# Reading a minibinder interface on an L7Ae-like protein

The starting design is a 67-residue minibinder, modelled against the 50S ribosomal protein L7Ae-like protein from a Clostridia bacterium. Structures and outcomes here are all computed, so each verdict describes the predicted quality of an interface that no experiment has tested.

Target sequence: MLMHRLKDAEEKVVGYKQALKAIERGRAQLVFLADNAPENLRVSILEMCQNRGVAIVEVASMTDLGKACGIQVDASVAAILNPHHHNS

Starting binder: DEEEEELREYIERKVKEALEEYEKSGKKPPMAEVIAPNGTKYYFAPDSNEEKRREFIELVVDMELSQ

Backbone model:
């Protein structure tokens, strides 16, 4: 299932504001964006991900994204976070 | 295995095509788009360096194989 990676992620954020903060701060490893999310939210996420070089996976609906995140409400955006401070 | 390698080659080709379309079209969309064989859409920054593009390719392959 495409969403297994999001469901199994140890560190993730759910929600537009949380995702934007994570992307801006360089913490987002991968962003999930719902196709039916409000256009202004989609545009903002796309612009920030471009600026930060973060990949996006499109999810068919906010309902599917919410379920993948394990919440009882729709979600427009979610992000998997880098699992730690990289010391490589 | 051969299925994973075929998928990787497919995604690599799609990344090249997405970048060429971005450069040739005269349009400057915020992100380049790759559509995987199952129809899932992925986006990446067209100004990413080679290392980040490789990471993106492996990410897409991994996501598609885990279905």
């Amino acid at each position: 299932m495409l969403m297994h990676r999001l469901k199994d992620a140890e560190e993730k954020v759910v929600g537009y504001k949380q995702a934007l903060k994570a992307i801006e701060r360089g913490r987002a490893q991968l962003v999930f964006l719902a196709d039916n999310a409000p256009e202004n939210l989609r545009v903002s996420i796309l612009e920030m991900c471009q600026n930060r070089g973060v990949a996006i996976v499109e999810v068919a609906s906010m309902t599917d994204l919410g379920k993948a995140c394990g919440i009882q409400v729709d979600a427009s955006v979610a992000a998997i976070l880098n699992p730690h401070h990289h010391n490589s | 295995d051969e299925e994973e390698e075929e998928l990787r080659e497919y995604i690599e080709r799609k990344v090249k095509e997405a970048l060429e379309e971005y450069e040739k079209s005269g349009k400057k969309p915020p992100m380049a788009e790759v559509i995987a064989p199952n129809g899932t859409k992925y986006y990446f920054a067209p100004d990413s360096n080679e290392e980040k593009r490789r990471e993106f390719i492996e990410l897409v392959v991994d996501m598609e194989l885990s279905q």

The binder lays its second strand alongside a strand of the target. Binder K41 and Y43 form backbone hydrogen bonds with target E58 and I56, respectively, while Y42 between them rests on target V57. From the binder's loops, M31 nestles among target L46, C49, Q50 and I56, and A45 meets Q50.

The binder's second helix covers neighbouring ground, with F56 against target A55, L59 against L30, M63 against R5 and V57, and D62 in a salt bridge with R5. Binder T40 and Q67 reach target L2.

Each round changes the incumbent, meaning the best design so far, and is judged against it.

## Round 1: Y42E/L59A/M63V

These swaps replace binder Y42, which lies on target V57, L59, which touches L30, and M63, which meets R5 and V57. The combination is predicted to be strongly deleterious, and the model can no longer place the binder reliably. Putting a charge beside valine while shortening two hydrophobic neighbours probably spoils a nonpolar patch, although no single swap can be blamed.

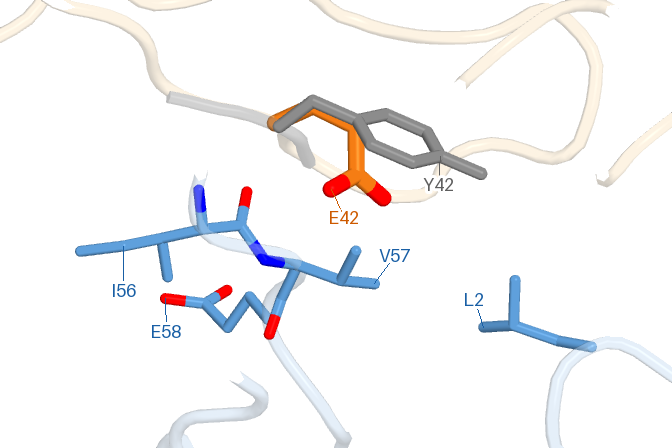
Y42E laid onto the earlier pose near target L2, I56, V57 and E58, with the old side chain gray, the new one orange and target residues blue. Dashes in these pictures mark polar contacts in a single prediction; the discussion ignores those that don't recur across predictions.

## Round 2: K52V

Binder K52, in the second helix, only grazes target R52 and G53. Valine here is predicted to be strongly deleterious. It still brushes G53, and so small a change in contacts does not explain the result. One possibility is that valine, branched close to the backbone, suits the helix poorly.

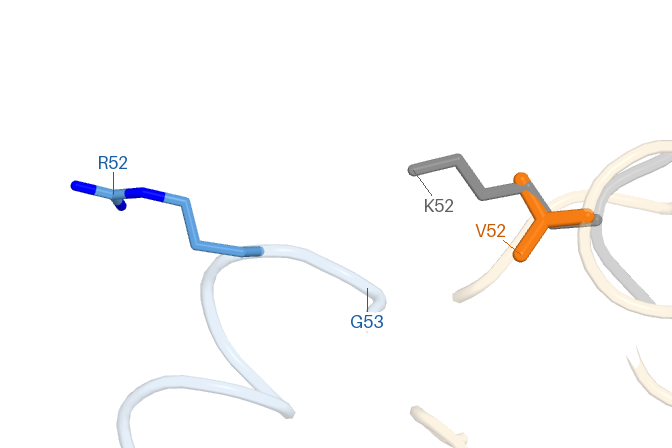
K52V beside target R52 and G53.

## Round 3: L59M

Binder L59 leans from the second helix onto target L30. The swap to methionine is predicted to be beneficial, and this variant becomes the incumbent. M59 keeps L30 and also reaches target V57. Its longer, more flexible side chain probably fits this hydrophobic surface better than branched leucine does.

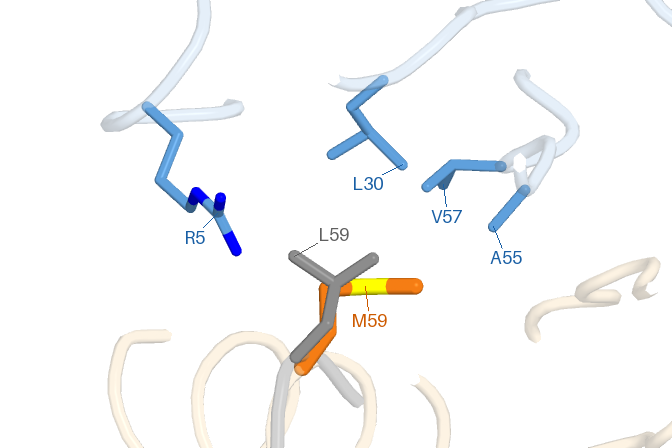
L59M among target R5, L30, A55 and V57.

## Round 4: Y42K/A45G/F56M

Binder Y42 covers target V57, A45 sits against Q50, and F56 rests on A55. Together the three swaps are predicted to be severely deleterious, leaving no dependable bound arrangement. Two aromatic rings and a methyl group disappear, and a charge again lands at position 42. Any of these changes could contribute.

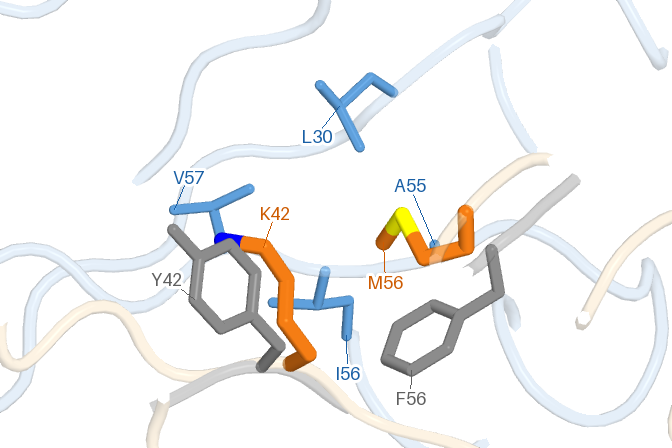
F56M and Y42K laid onto the earlier pose, with target L30, A55, I56 and V57.

## Round 5: M59A

The incumbent's M59 spans target L30 and V57. Trimming it to alanine is predicted to be strongly deleterious. Both contacts vanish, and a backbone hydrogen bond to target R5 appears. Elsewhere, binder Q67 gains target L2, but P30 leaves target L46 and E47, and Y43 loses a hydrogen bond to E58. Such distant changes suggest that the binder shifts without a sizeable hydrophobic group at 59.

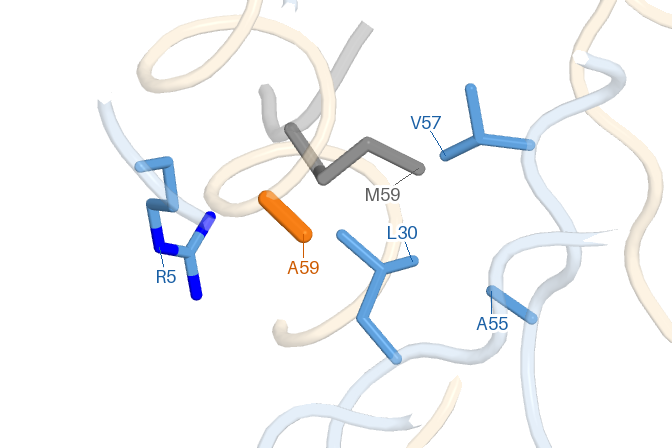
M59A with target R5, L30, A55 and V57.

## Round 6: P46S

Binder P46 occupies a loop just within reach of target Q50. Serine is predicted to be beneficial, so it joins M59 in the incumbent. S46 hydrogen-bonds to Q50 through both its backbone and its side chain. Proline has neither a backbone NH nor a hydroxyl, which likely makes serine the better partner for a glutamine amide.

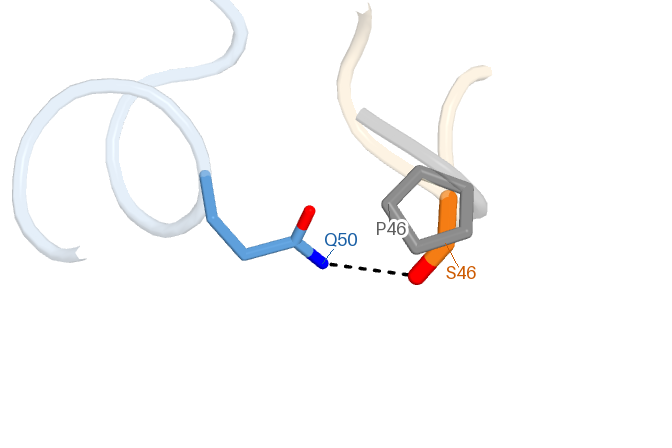
P46S next to target Q50.

## Round 7: A45N/D47L/F56L

In that same loop, binder A45 contacts target Q50 and D47 skims it, while helical F56 lies on target A55. The prediction for this trio is strongly deleterious, with no trustworthy placement of the binder. Crowding near Q50 and loss of the phenyl ring are both plausible causes. Positions 45 and 56 also changed together in round 4, so their effects remain entangled.

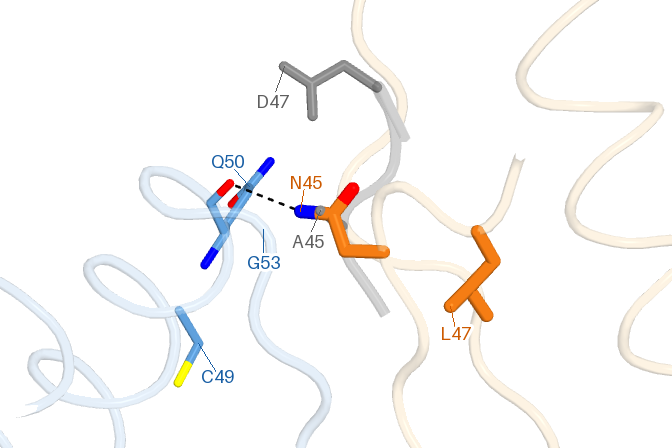
A45N and D47L near target C49, Q50 and G53.

## Round 8: Y43V

Binder Y43 pairs its backbone with target I56, presses against L46 and I56, and hydrogen-bonds to E58. Its replacement by valine is predicted to be strongly deleterious. The model finds no convincing docking. Valine generally suits strands, so the likelier problem is the loss of tyrosine's broad ring and polar tip, with nothing to compensate.

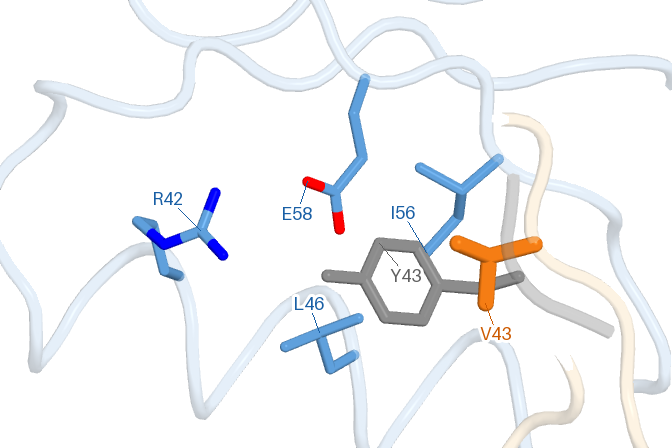
Y43V with target R42, L46, I56 and E58.

## Round 9: D1S/K27G/M63A

Binder D1 and K27 lie in loops with no lasting target contact, whereas helical M63 touches target L2, R5 and V57. This set is predicted to be beneficial, and all three swaps are carried forward.

S1 and G27 remain clear of the target, and A63 keeps only L2. Binder Y42 and M59 now reach L2 as well, though M59 gives up V57. A smaller residue at 63 may let target L2 settle among its neighbours, but the other two swaps could matter through the binder's own fold.

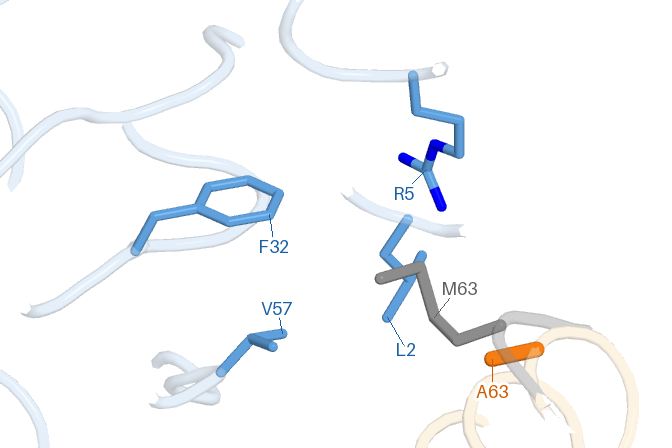
M63A among target L2, R5, F32 and V57.

## Round 10: S46P

Binder S46 holds target Q50 by backbone and side-chain hydrogen bonds. Restoring proline is predicted to be deleterious. The residue returns to a glancing contact, and an added touch between binder Y43 and target E58 does not make up for it. The reversal supports the reading that hydrogen bonding to Q50 helps.

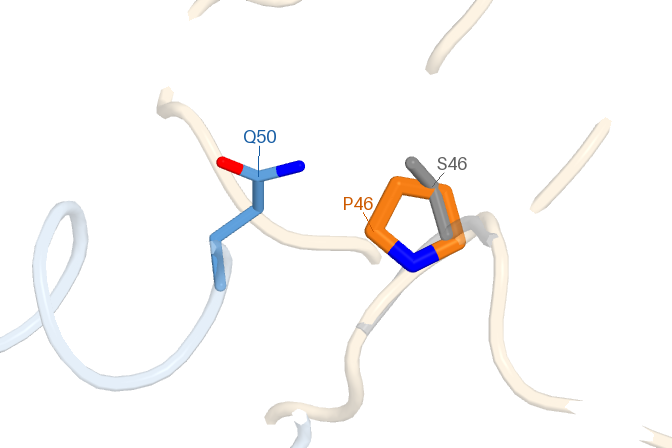
S46P beside target Q50.

## Round 11: M31F

Binder M31 extends from a loop into the space lined by target L46, C49, Q50 and I56. For phenylalanine, the predicted effect is strongly deleterious, and the binding arrangement becomes uncertain. Both side chains are hydrophobic, which points to shape: a rigid, wide ring may not fit where a slender methionine can bend.

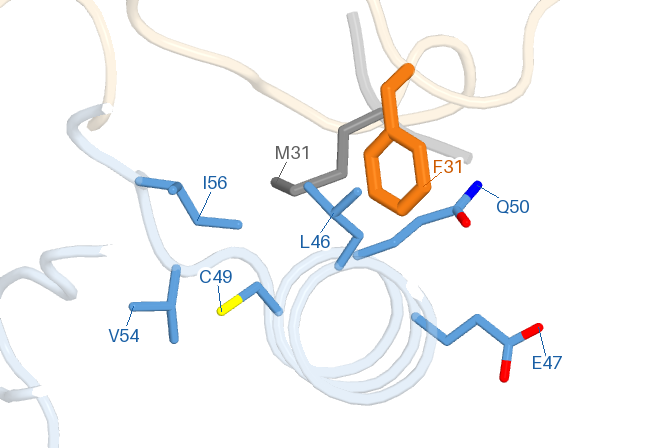
M31F with target L46, E47, C49, Q50, V54 and I56.

## Round 12: S46G

This swap removes the side chain of binder S46, whose hydroxyl and backbone both engage target Q50. It is predicted to be deleterious. G46 preserves the backbone hydrogen bond, and binder D47 forms a new one to Q50, yet the variant falls short. Serine's hydroxyl probably contributes in its own right, and glycine may also loosen the loop.

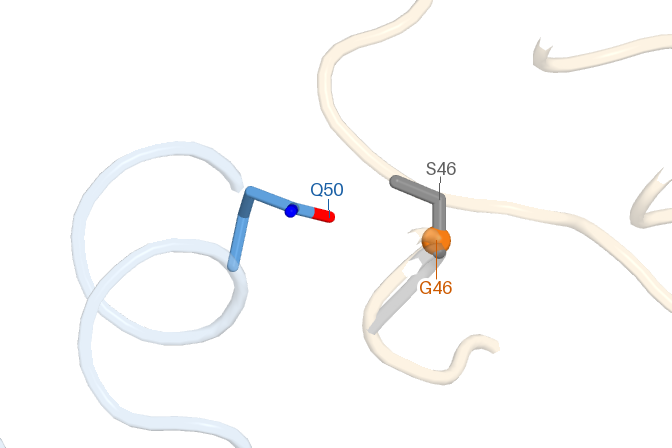
S46G next to target Q50.

## Round 13: P30L

Binder P30 is a loop residue resting against L46 and E47 on a target helix. Leucine in its place is predicted to be deleterious. It retains both contacts and adds target V43, while binder Y42 loses target L2. Proline's rigidity may help position the loop and adjacent M31, which could matter more than covering extra surface.

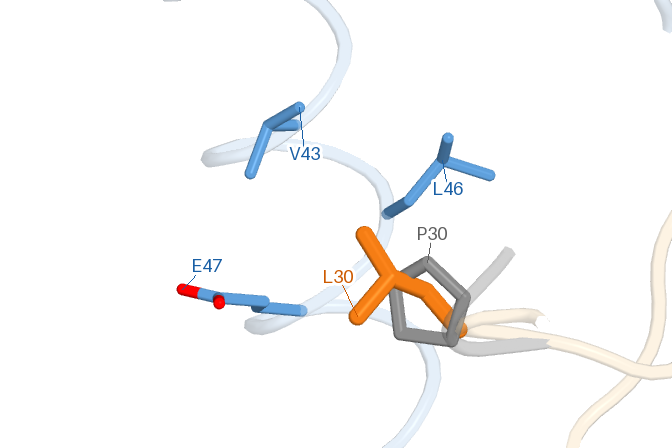
P30L against target V43, L46 and E47.

## Round 14: P30R/Y42W/Y43S

Binder P30 touches target L46 and E47, and Y42 touches L2 and V57. Y43 meets L46 and I56 and hydrogen-bonds to the I56 backbone and to E58. Changing all three is predicted to be deleterious.

R30 adds target V43 and a salt bridge to E47, and W42 adds target L30. However, S43 keeps only the backbone bond, and binder M59 loses L2. The missing tyrosine or proline may outweigh the gains. Unlike Y43V, this variant still docks, perhaps because the new contacts partly compensate.

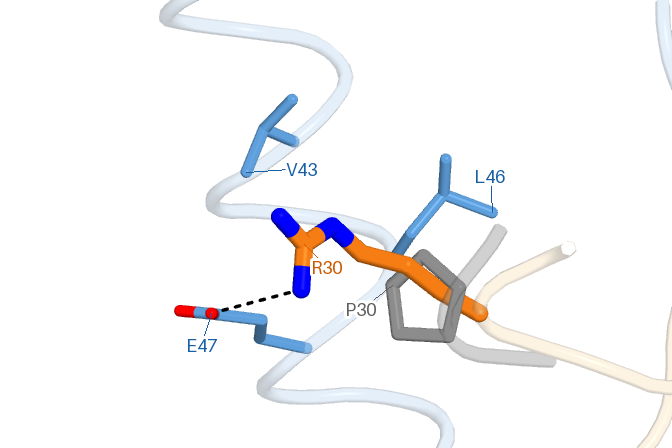
P30R with target V43, L46 and E47.

## Round 15: M31N

Binder M31, tucked among target L46, C49, Q50 and I56, becomes asparagine. The change is predicted to be strongly deleterious. N31 still touches L46 and Q50 and hydrogen-bonds to the L46 backbone, but it reaches neither C49 nor I56. A short polar group apparently leaves this largely nonpolar hollow underfilled. Taken with M31F, this suggests that the site is selective for both shape and chemistry.

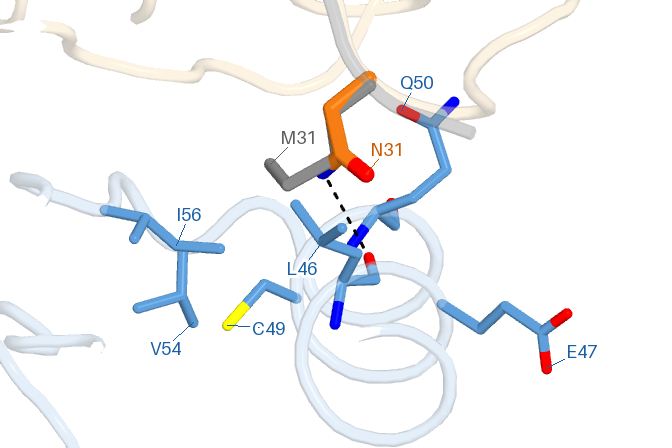
M31N with target L46, E47, C49, Q50, V54 and I56.

## Round 16: Y42F

Binder Y42 sits on the pairing strand against target L2 and V57. Removing its hydroxyl is predicted to be neutral, and the incumbent keeps tyrosine. F42 makes the same contacts, suggesting that the ring does the work on these two hydrophobic residues.

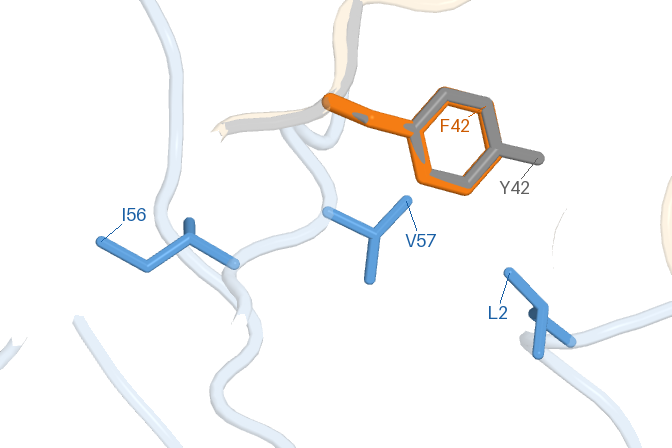
Y42F near target L2, I56 and V57.

## The resulting design

The best design overall emerges from round 9 and carries D1S/K27G/P46S/L59M/M63A. Its interface is modelled with confidence and is predicted to be far better than the starting one. At its tail, binder S66 hydrogen-bonds to the backbone of target M1, and Q67 lies against that same residue.

Final binder: SEEEEELREYIERKVKEALEEYEKSGGKPPMAEVIAPNGTKYYFASDSNEEKRREFIEMVVDAELSQ

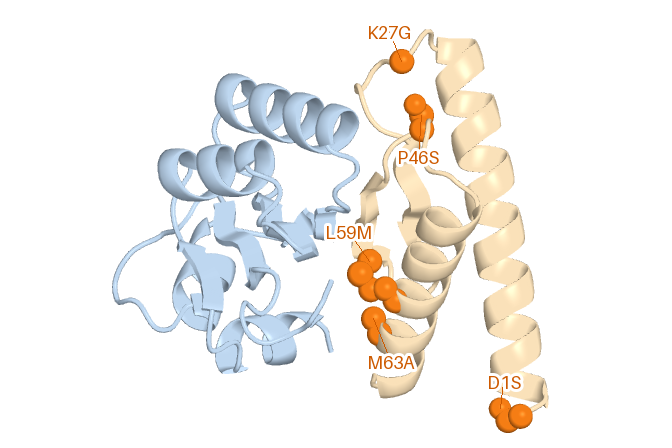
The whole final complex, with the target pale blue, the binder pale orange and side chains that differ from the start shown as orange spheres.

## What this target wants from a binder

The predictions favor a binder strand paired with target I56 and E58, flanked by well-fitted hydrophobic side chains. Binder position 43 does best with tyrosine, whose ring covers target L46 and I56 while its hydroxyl can reach E58. Position 31 favors a slender, flexible, nonpolar methionine among target L46, C49, Q50 and I56, with proline before it at 30.

Over target L2, L30 and V57, the models favor an aromatic ring at binder 42, either tyrosine or phenylalanine, and methionine at 59. Alanine at 63 accompanies a predicted gain, though only as part of a group. Target Q50 is best served by serine at binder 46, which offers both backbone and side-chain hydrogen bonds.

The predictions argue against phenylalanine or asparagine at binder 31, valine at 43 or 52, alanine at 59, leucine at 30, and proline or glycine at 46. Charges at 42 and replacements of A45 and F56 also call for caution, although they appear only in combinations. An extra contact or salt bridge does not by itself bring a predicted gain, especially when it comes at the expense of the existing fit.